# Reading an antibody interface with a bacterial acyltransferase

The target is a bacterial acyltransferase, possibly a single domain of it. Its binding site spans a strand, neighbouring loops and a helix.

Target sequence: MTIFSSNHNYNRPSSLPYDSLDIHKPVVIKDFVWCGANVTILPGVCIEEGVVIGAGSVVTRNIPKYAVIGGNPASVIKYRDQDAFEKLKKENKFN

Starting antibody Fv: VH: EVQLQESGPSLVKPSQTLSLTCSVTGDSITDRIWSWIRKFPGNKLEYMGYISDDGSTDYHPSLKSRISITRDTSKNQYYLQLNSVTTEDTATYYCARFQLAYWGQGTSVTVSS VL: DIVLTQSPATLSVTPGDSVSLSCRASQSLDDDLHWYQQKSHESPRLLIKYVSESMSGIPSRFSGSGSGTDFTLSINSVETEDFGMYFCQQANTPHYTFGGGTKLEIK

This is the structural model for those sequences.
């Protein structure tokens, strides 16, 4: 898994292709996130609790709870069972 | 126990905006995903859309130009707004927690002159 | 959009009969197919999730089966409280859709 928390100033720079300013945006990954091999996460992304990230994904946007995501750019494929997840969490059944 | 209750007008005139409220107890709306569904005369169900825990939304493509789902986390409520209604929007409207194990009682909305 | 086709539209039976309700999808759903019951003047009730997982409190006479594009809700020995509408719903793609419903009514 590769995480970028900064990028070049390409959008409105004082020189091309970008200037000397770096744009810092933290990445937040909540609890119980599962991540496949070779995942890339871009600056400023928040990945909510219980997300599953398919192998080879490039995550460019915030991802809501329980989402199963994949692709480049990653998008929601489906959602996992919300009620089952929350029941196990309340009962402290972690592995 | 999670409980959901719809509220709003039962009669709306064509071309106006339909606004409904879902009041949620027993759960925090910021911790879950919340849906709106409607049932037309003739027993056809339509999944209108949902609002996720982070406030992002997903809407049925046929409604995308007219629908808005929002929330007020301080009131533990989420809302449906449907613009430019016609008589074809006459339906019973339900709020429900995502994956639909918990439903409100439903509120009947008629669109007529 | 994924189209769900339920058949028959109406099923007239006598209590005690065993019945099967069909739901056919326009594309594969894997196991992301749910069944709901709606009786007159009530909200829909989730009966079975993920093809065959019965919800808590659902009578054992209800069961679900199928895979891919072809799914079945079975009711062994229909009881009088079972009459009403039955809907399938796909949860495979975020623009979720329902089938047109099957009305289960007394013969």

All structures and outcomes here are computed, not measured, so real binding may differ. Antibody residues carry HC (heavy chain) or LC (light chain), unprefixed residues are the target's, and numbering is sequential along each chain.

Initially, HC I33, HC Y50 and HC F98 surround Y79. Salt bridges join HC R32 to E86, HC R97 to D83, LC D32 to K78 and LC K49 to D81. Each trial modifies the reference, the best design so far, and is compared with it.

## Trial 1

What does HC I33L + LC Y96L do?

Predicted binding is stronger, and this becomes the reference. HC L33 keeps Y79 and also reaches Y66, while HC R32 switches its salt bridge from E86 to D83 and escapes the like charge of K65. LC L96 gives up a marginal contact. Leucine may fit the two target tyrosines better, though neither mutation is isolated.

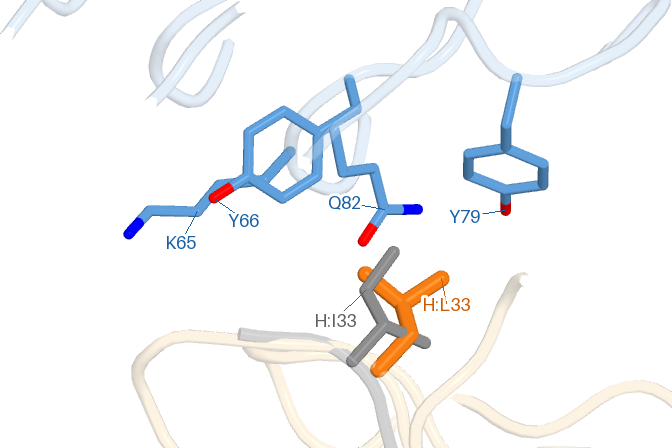
HC I33L near Y66 and Y79, with the old side chain gray, the new orange and target residues blue. Throughout, dashed lines are the polar contacts of just the one model drawn; the description keeps to bonds found in a majority of the models.

## Trial 2

How does HC D31R + HC L33Y + HC S52G + LC Y50N fare?

Predicted affinity is much lower. HC Y33 adds contacts, but HC G52 leaves P64 and LC N50 loses both packing and a hydrogen bond with D81. The smaller side chains may leave gaps that the new tyrosine cannot offset.

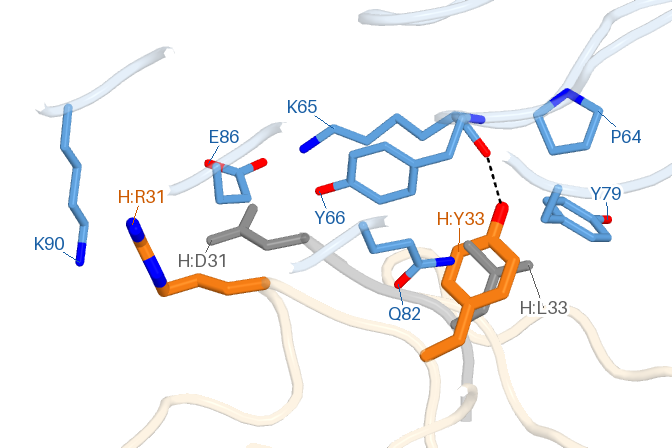
HC L33Y + HC D31R near K65, Y66 and Y79.

## Trial 3

What follows from HC R32P + HC F98E?

The modelled interface deteriorates sharply, and the antibody cannot be placed reliably. Plausibly, proline removes a bridge to D83, while glutamate puts charge where a ring rested against Y79.

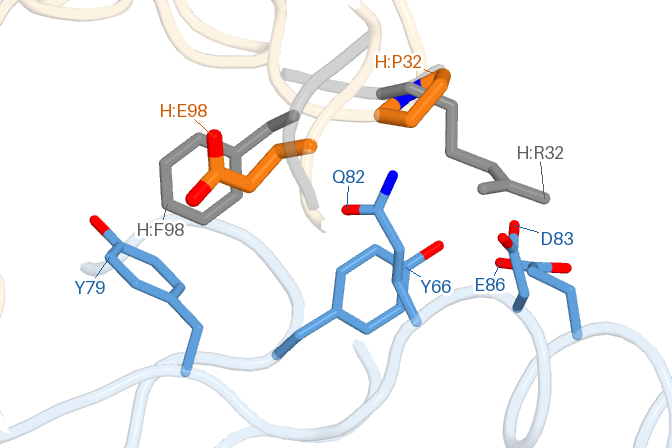
HC R32P + HC F98E near Y66, Y79 and D83.

## Trial 4

What happens with HC D31V + HC R97Y + LC K49R + LC N92F?

Predicted binding is greatly reduced, with no dependable arrangement to inspect. Tyrosine cannot reproduce the salt bridge from HC R97 to D83, one possible cause among several.

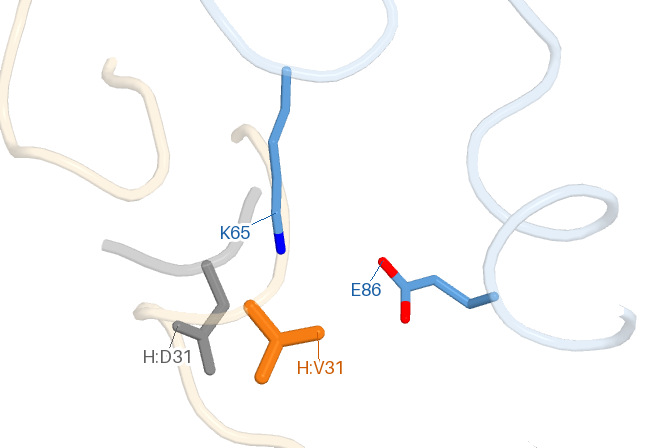
HC D31V beside K65 and E86.

## Trial 5

What is the effect of HC S56Q?

The antibody is predicted to bind more tightly and becomes the reference. Serine had no stable contact, whereas glutamine lies against N62 and hydrogen-bonds to its backbone. The longer polar side chain apparently spans a gap.

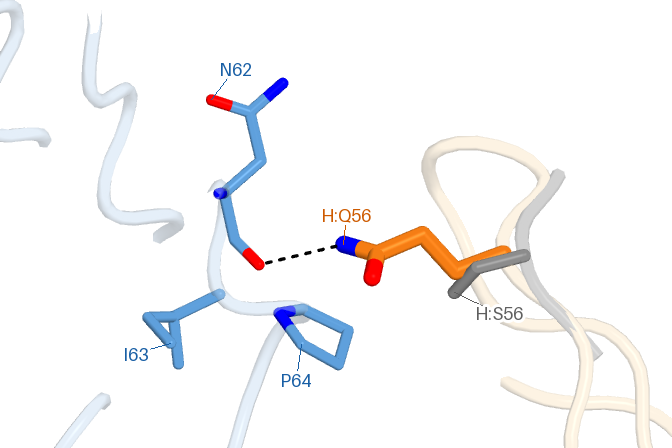
HC S56Q beside N62, I63 and P64.

## Trial 6

How does HC L33M + HC D53W + HC R97Y + LC N92Y compare?

Predicted binding is far weaker. HC W53 packs broadly but drops the hydrogen bond to K65, HC M33 loses Y66, and HC Y97 abandons D83. Extra bulk seems a poor exchange for these specific interactions.

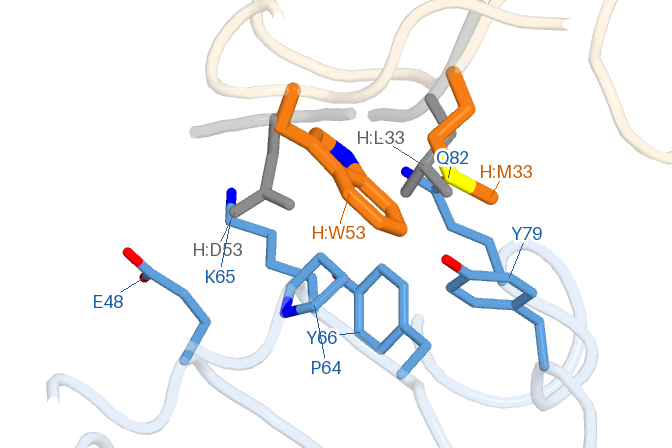
HC D53W + HC L33M near P64, K65, Y66 and Y79.

## Trial 7

What comes of HC L33P + HC Y102F + LC D32T + LC Y50K?

Predicted affinity is much lower, and the antibody's placement is uncertain. Removing the leucine against Y66 and Y79, or the aspartate paired with K78, could contribute.

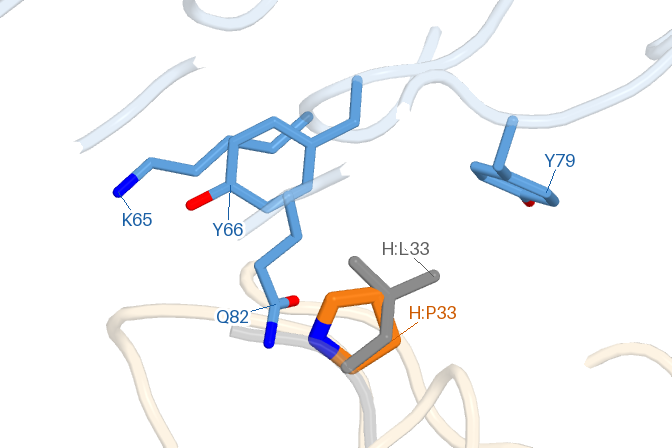
HC L33P near Y66 and Y79.

## Trial 8

What does LC P94V do?

Predicted binding is essentially unchanged, so the reference stays. Valine keeps proline's contact with V76 and adds Y79, suggesting that either small nonpolar residue suits this strand.

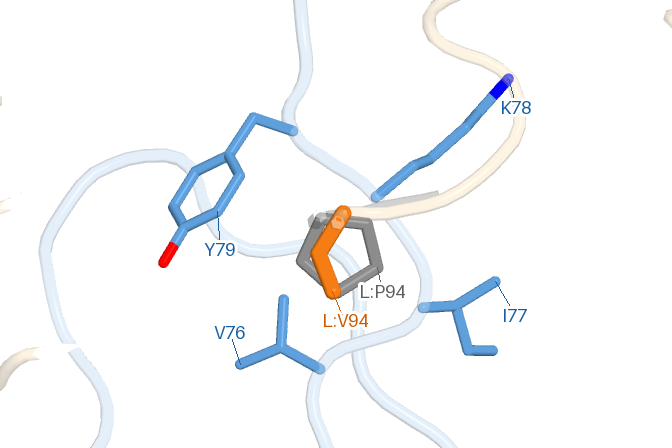
LC P94V beside V76 and Y79.

## Trial 9

How does HC R97H fare?

The antibody is predicted to bind far more weakly. Histidine hydrogen-bonds to Q82 instead of bridging to D83, and HC R32 slips off Y66. This lone mutation suggests that arginine's reach and positive charge matter, since histidine is shorter and mostly neutral.

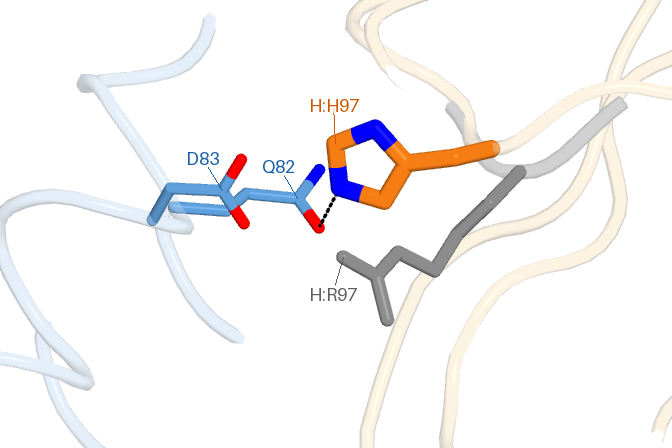
HC R97H beside Q82 and D83.

## Trial 10

What happens with HC S52A + HC D54N + HC F98Y + LC S54R?

The modelled interface improves, and all four mutations enter the reference. HC N54 still touches E48 and P64 but no longer sets a negative charge beside E48. HC A52 and HC Y98 retain P64 and Y79 respectively, while LC R54 makes no lasting contact. Reduced repulsion is a plausible explanation, though it is not tested alone.

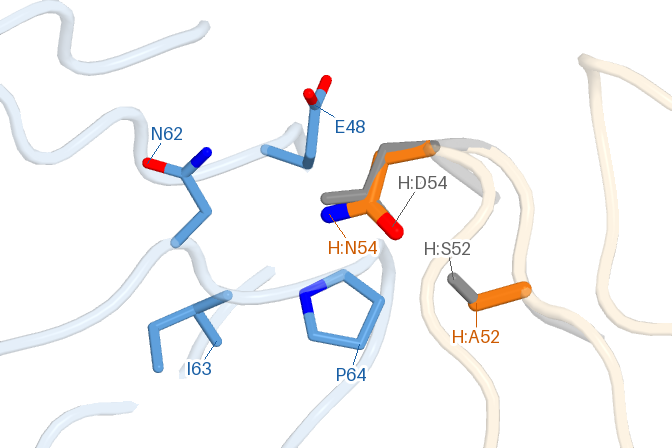
HC D54N + HC S52A near E48 and P64.

## Trial 11

What follows from HC R32L + LC T93I?

Predicted binding is greatly reduced. HC L32 keeps Y66 but cannot bridge to D83, and HC L33 loses Y66. These losses may outweigh the strand packing and the backbone hydrogen bond with I77 that LC I93 gains.

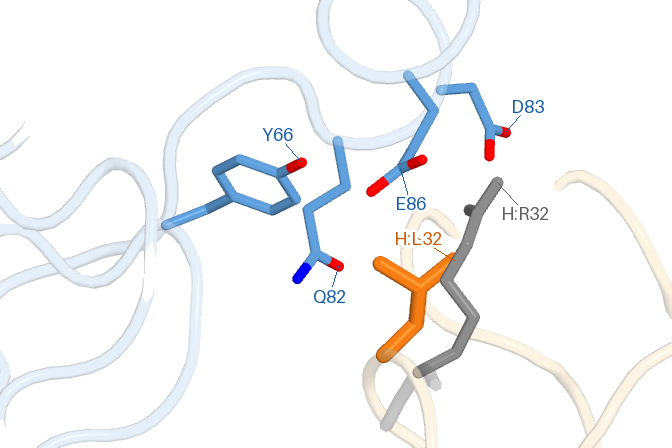
HC R32L near Y66, Q82 and D83.

## Trial 12

How does HC D53N + HC D58G + HC Q99G + LC P94V compare?

Predicted affinity is about level, and the reference stands. HC G99 loses hydrogen bonds to the R80 and Q82 backbones. Possibly in compensation, HC N53 keeps its K65 bond while shedding a charge near E48, and LC V94 forms a backbone bond with I77. HC position 58 has no stable contact either way.

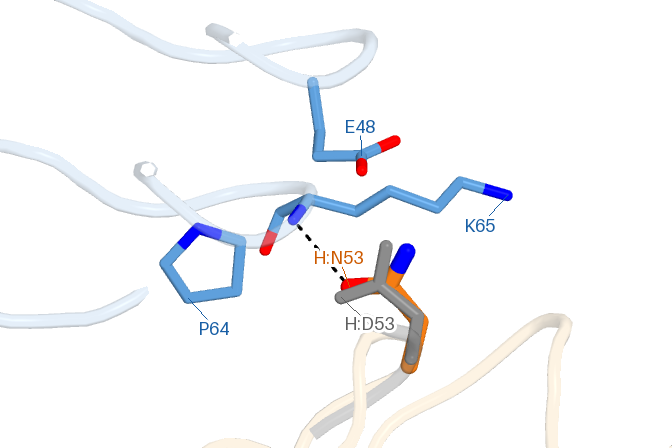
HC D53N near E48, P64 and K65.

## Trial 13

What is the effect of HC A101R?

Predicted binding hardly changes, so the mutation is not kept. Where alanine only grazed D83, arginine forms a salt bridge, but HC R32 loses its own. One partner seems simply to replace another.

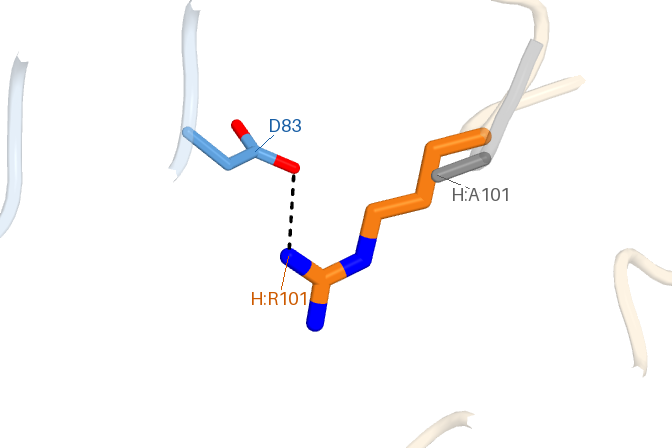
HC A101R beside D83.

## Trial 14

What comes of HC Y50T + HC N54Y + HC Y98M + HC A101M?

The modelled interface deteriorates markedly. HC T50 loses both the ring packing and the hydrogen bond with Y79, and HC Y54 loses P64. The methionines preserve the earlier contacts, making HC Y50T a leading suspect, though an unproven one.

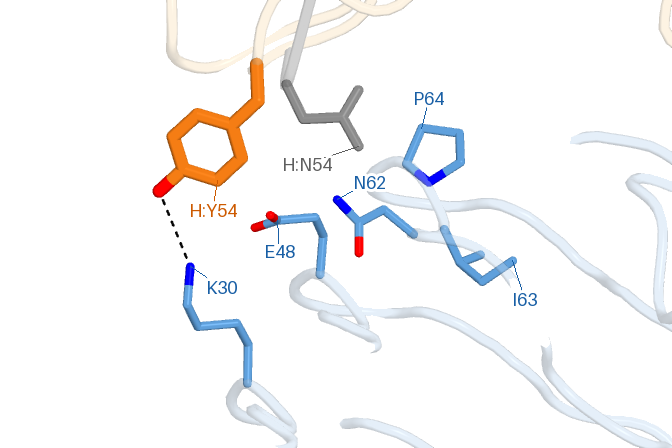
HC N54Y near E48 and P64.

## Trial 15

What does HC Y50E + HC D53E + HC Q56W + HC Y98T do?

Predicted binding is far weaker, and no trustworthy complex emerges. Removing two rings around Y79 and the glutamine that reached N62 may leave too little to anchor the heavy chain.

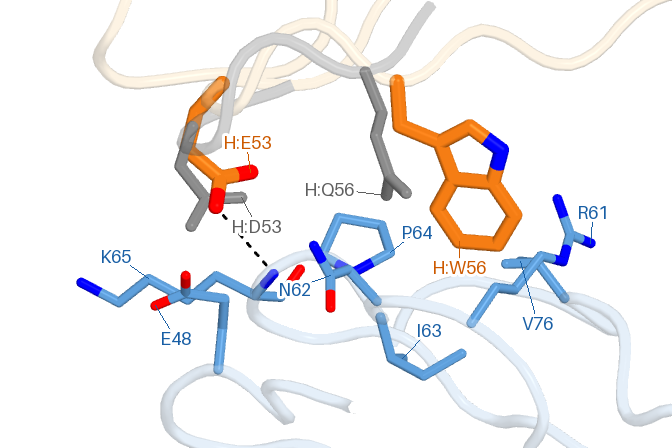
HC D53E + HC Q56W near E48, N62 and K65.

## Trial 16

How does LC A91S + LC P94V fare?

Predicted affinity stays about the same, and the reference is retained. LC S91 only brushes K78, as alanine did. LC V94 adds Y79 packing and a backbone bond with I77, again without evident benefit.

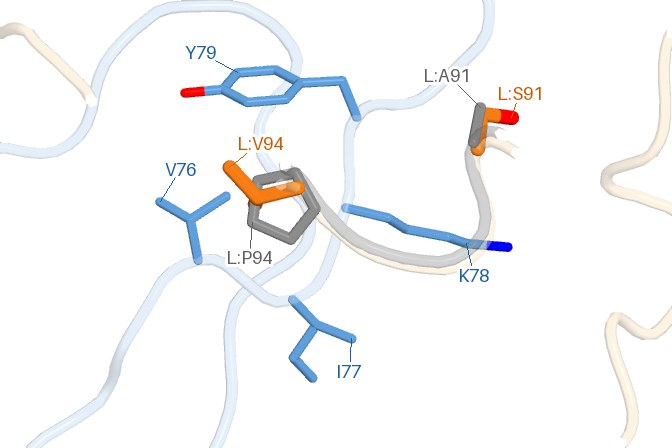
LC P94V + LC A91S beside V76, I77, K78 and Y79.

## Trial 17

What happens with HC R97Y + LC N92P?

Predicted binding is much weaker. HC Y97 loses the D83 bridge and merely skims Q82, while LC P92 remains peripheral. The lost charge probably matters, as with histidine, although proline could also distort its loop.

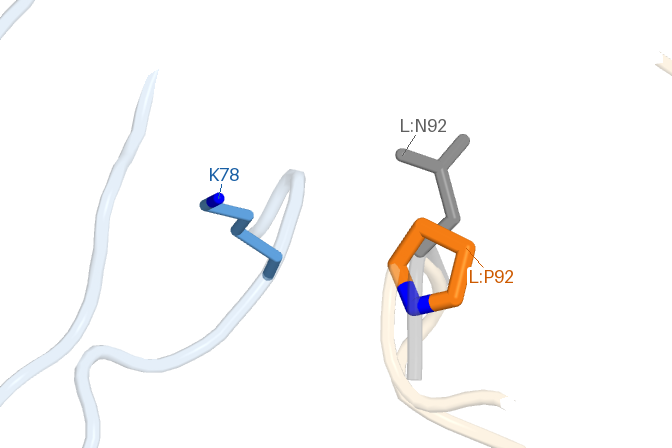
LC N92P beside K78.

## The resulting design

The best design comes from trial 10, with predicted binding far stronger than at the start. It carries HC I33L + HC S52A + HC D54N + HC S56Q + HC F98Y + LC S54R + LC Y96L.

Final sequence: VH: EVQLQESGPSLVKPSQTLSLTCSVTGDSITDRLWSWIRKFPGNKLEYMGYIADNGQTDYHPSLKSRISITRDTSKNQYYLQLNSVTTEDTATYYCARYQLAYWGQGTSVTVSS VL: DIVLTQSPATLSVTPGDSVSLSCRASQSLDDDLHWYQQKSHESPRLLIKYVSERMSGIPSRFSGSGSGTDFTLSINSVETEDFGMYFCQQANTPHLTFGGGTKLEIK

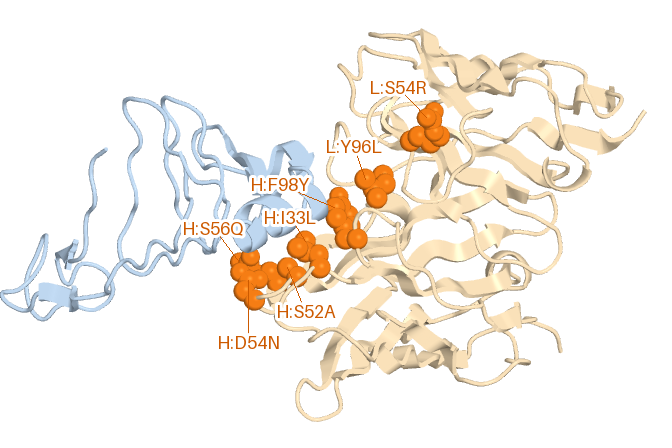
The final complex, with the target pale blue, the antibody pale orange and side chains that differ from the start as orange spheres.

## What this target wants

The predictions favor positive charge facing D83, most clearly arginine at HC 97 and probably also at HC 32. A further arginine at HC 101 adds no evident benefit. LC K49 and LC D32 complement D81 and K78, though neither is tested alone.

Around Y79, they favor aromatic rings at HC 50 and HC 98, with leucine at HC 33 also reaching Y66. Along the neighbouring loop, the preferred combination is alanine at HC 52 against P64, neutral asparagine at HC 54 beside E48, and glutamine at HC 56 reaching the N62 backbone. Of these, only the glutamine's benefit is isolated.

The predictions argue against replacing HC R97, stripping rings from around Y79, or trading salt bridges for bulk. Extra contacts alone, as at LC 94, need not raise predicted affinity.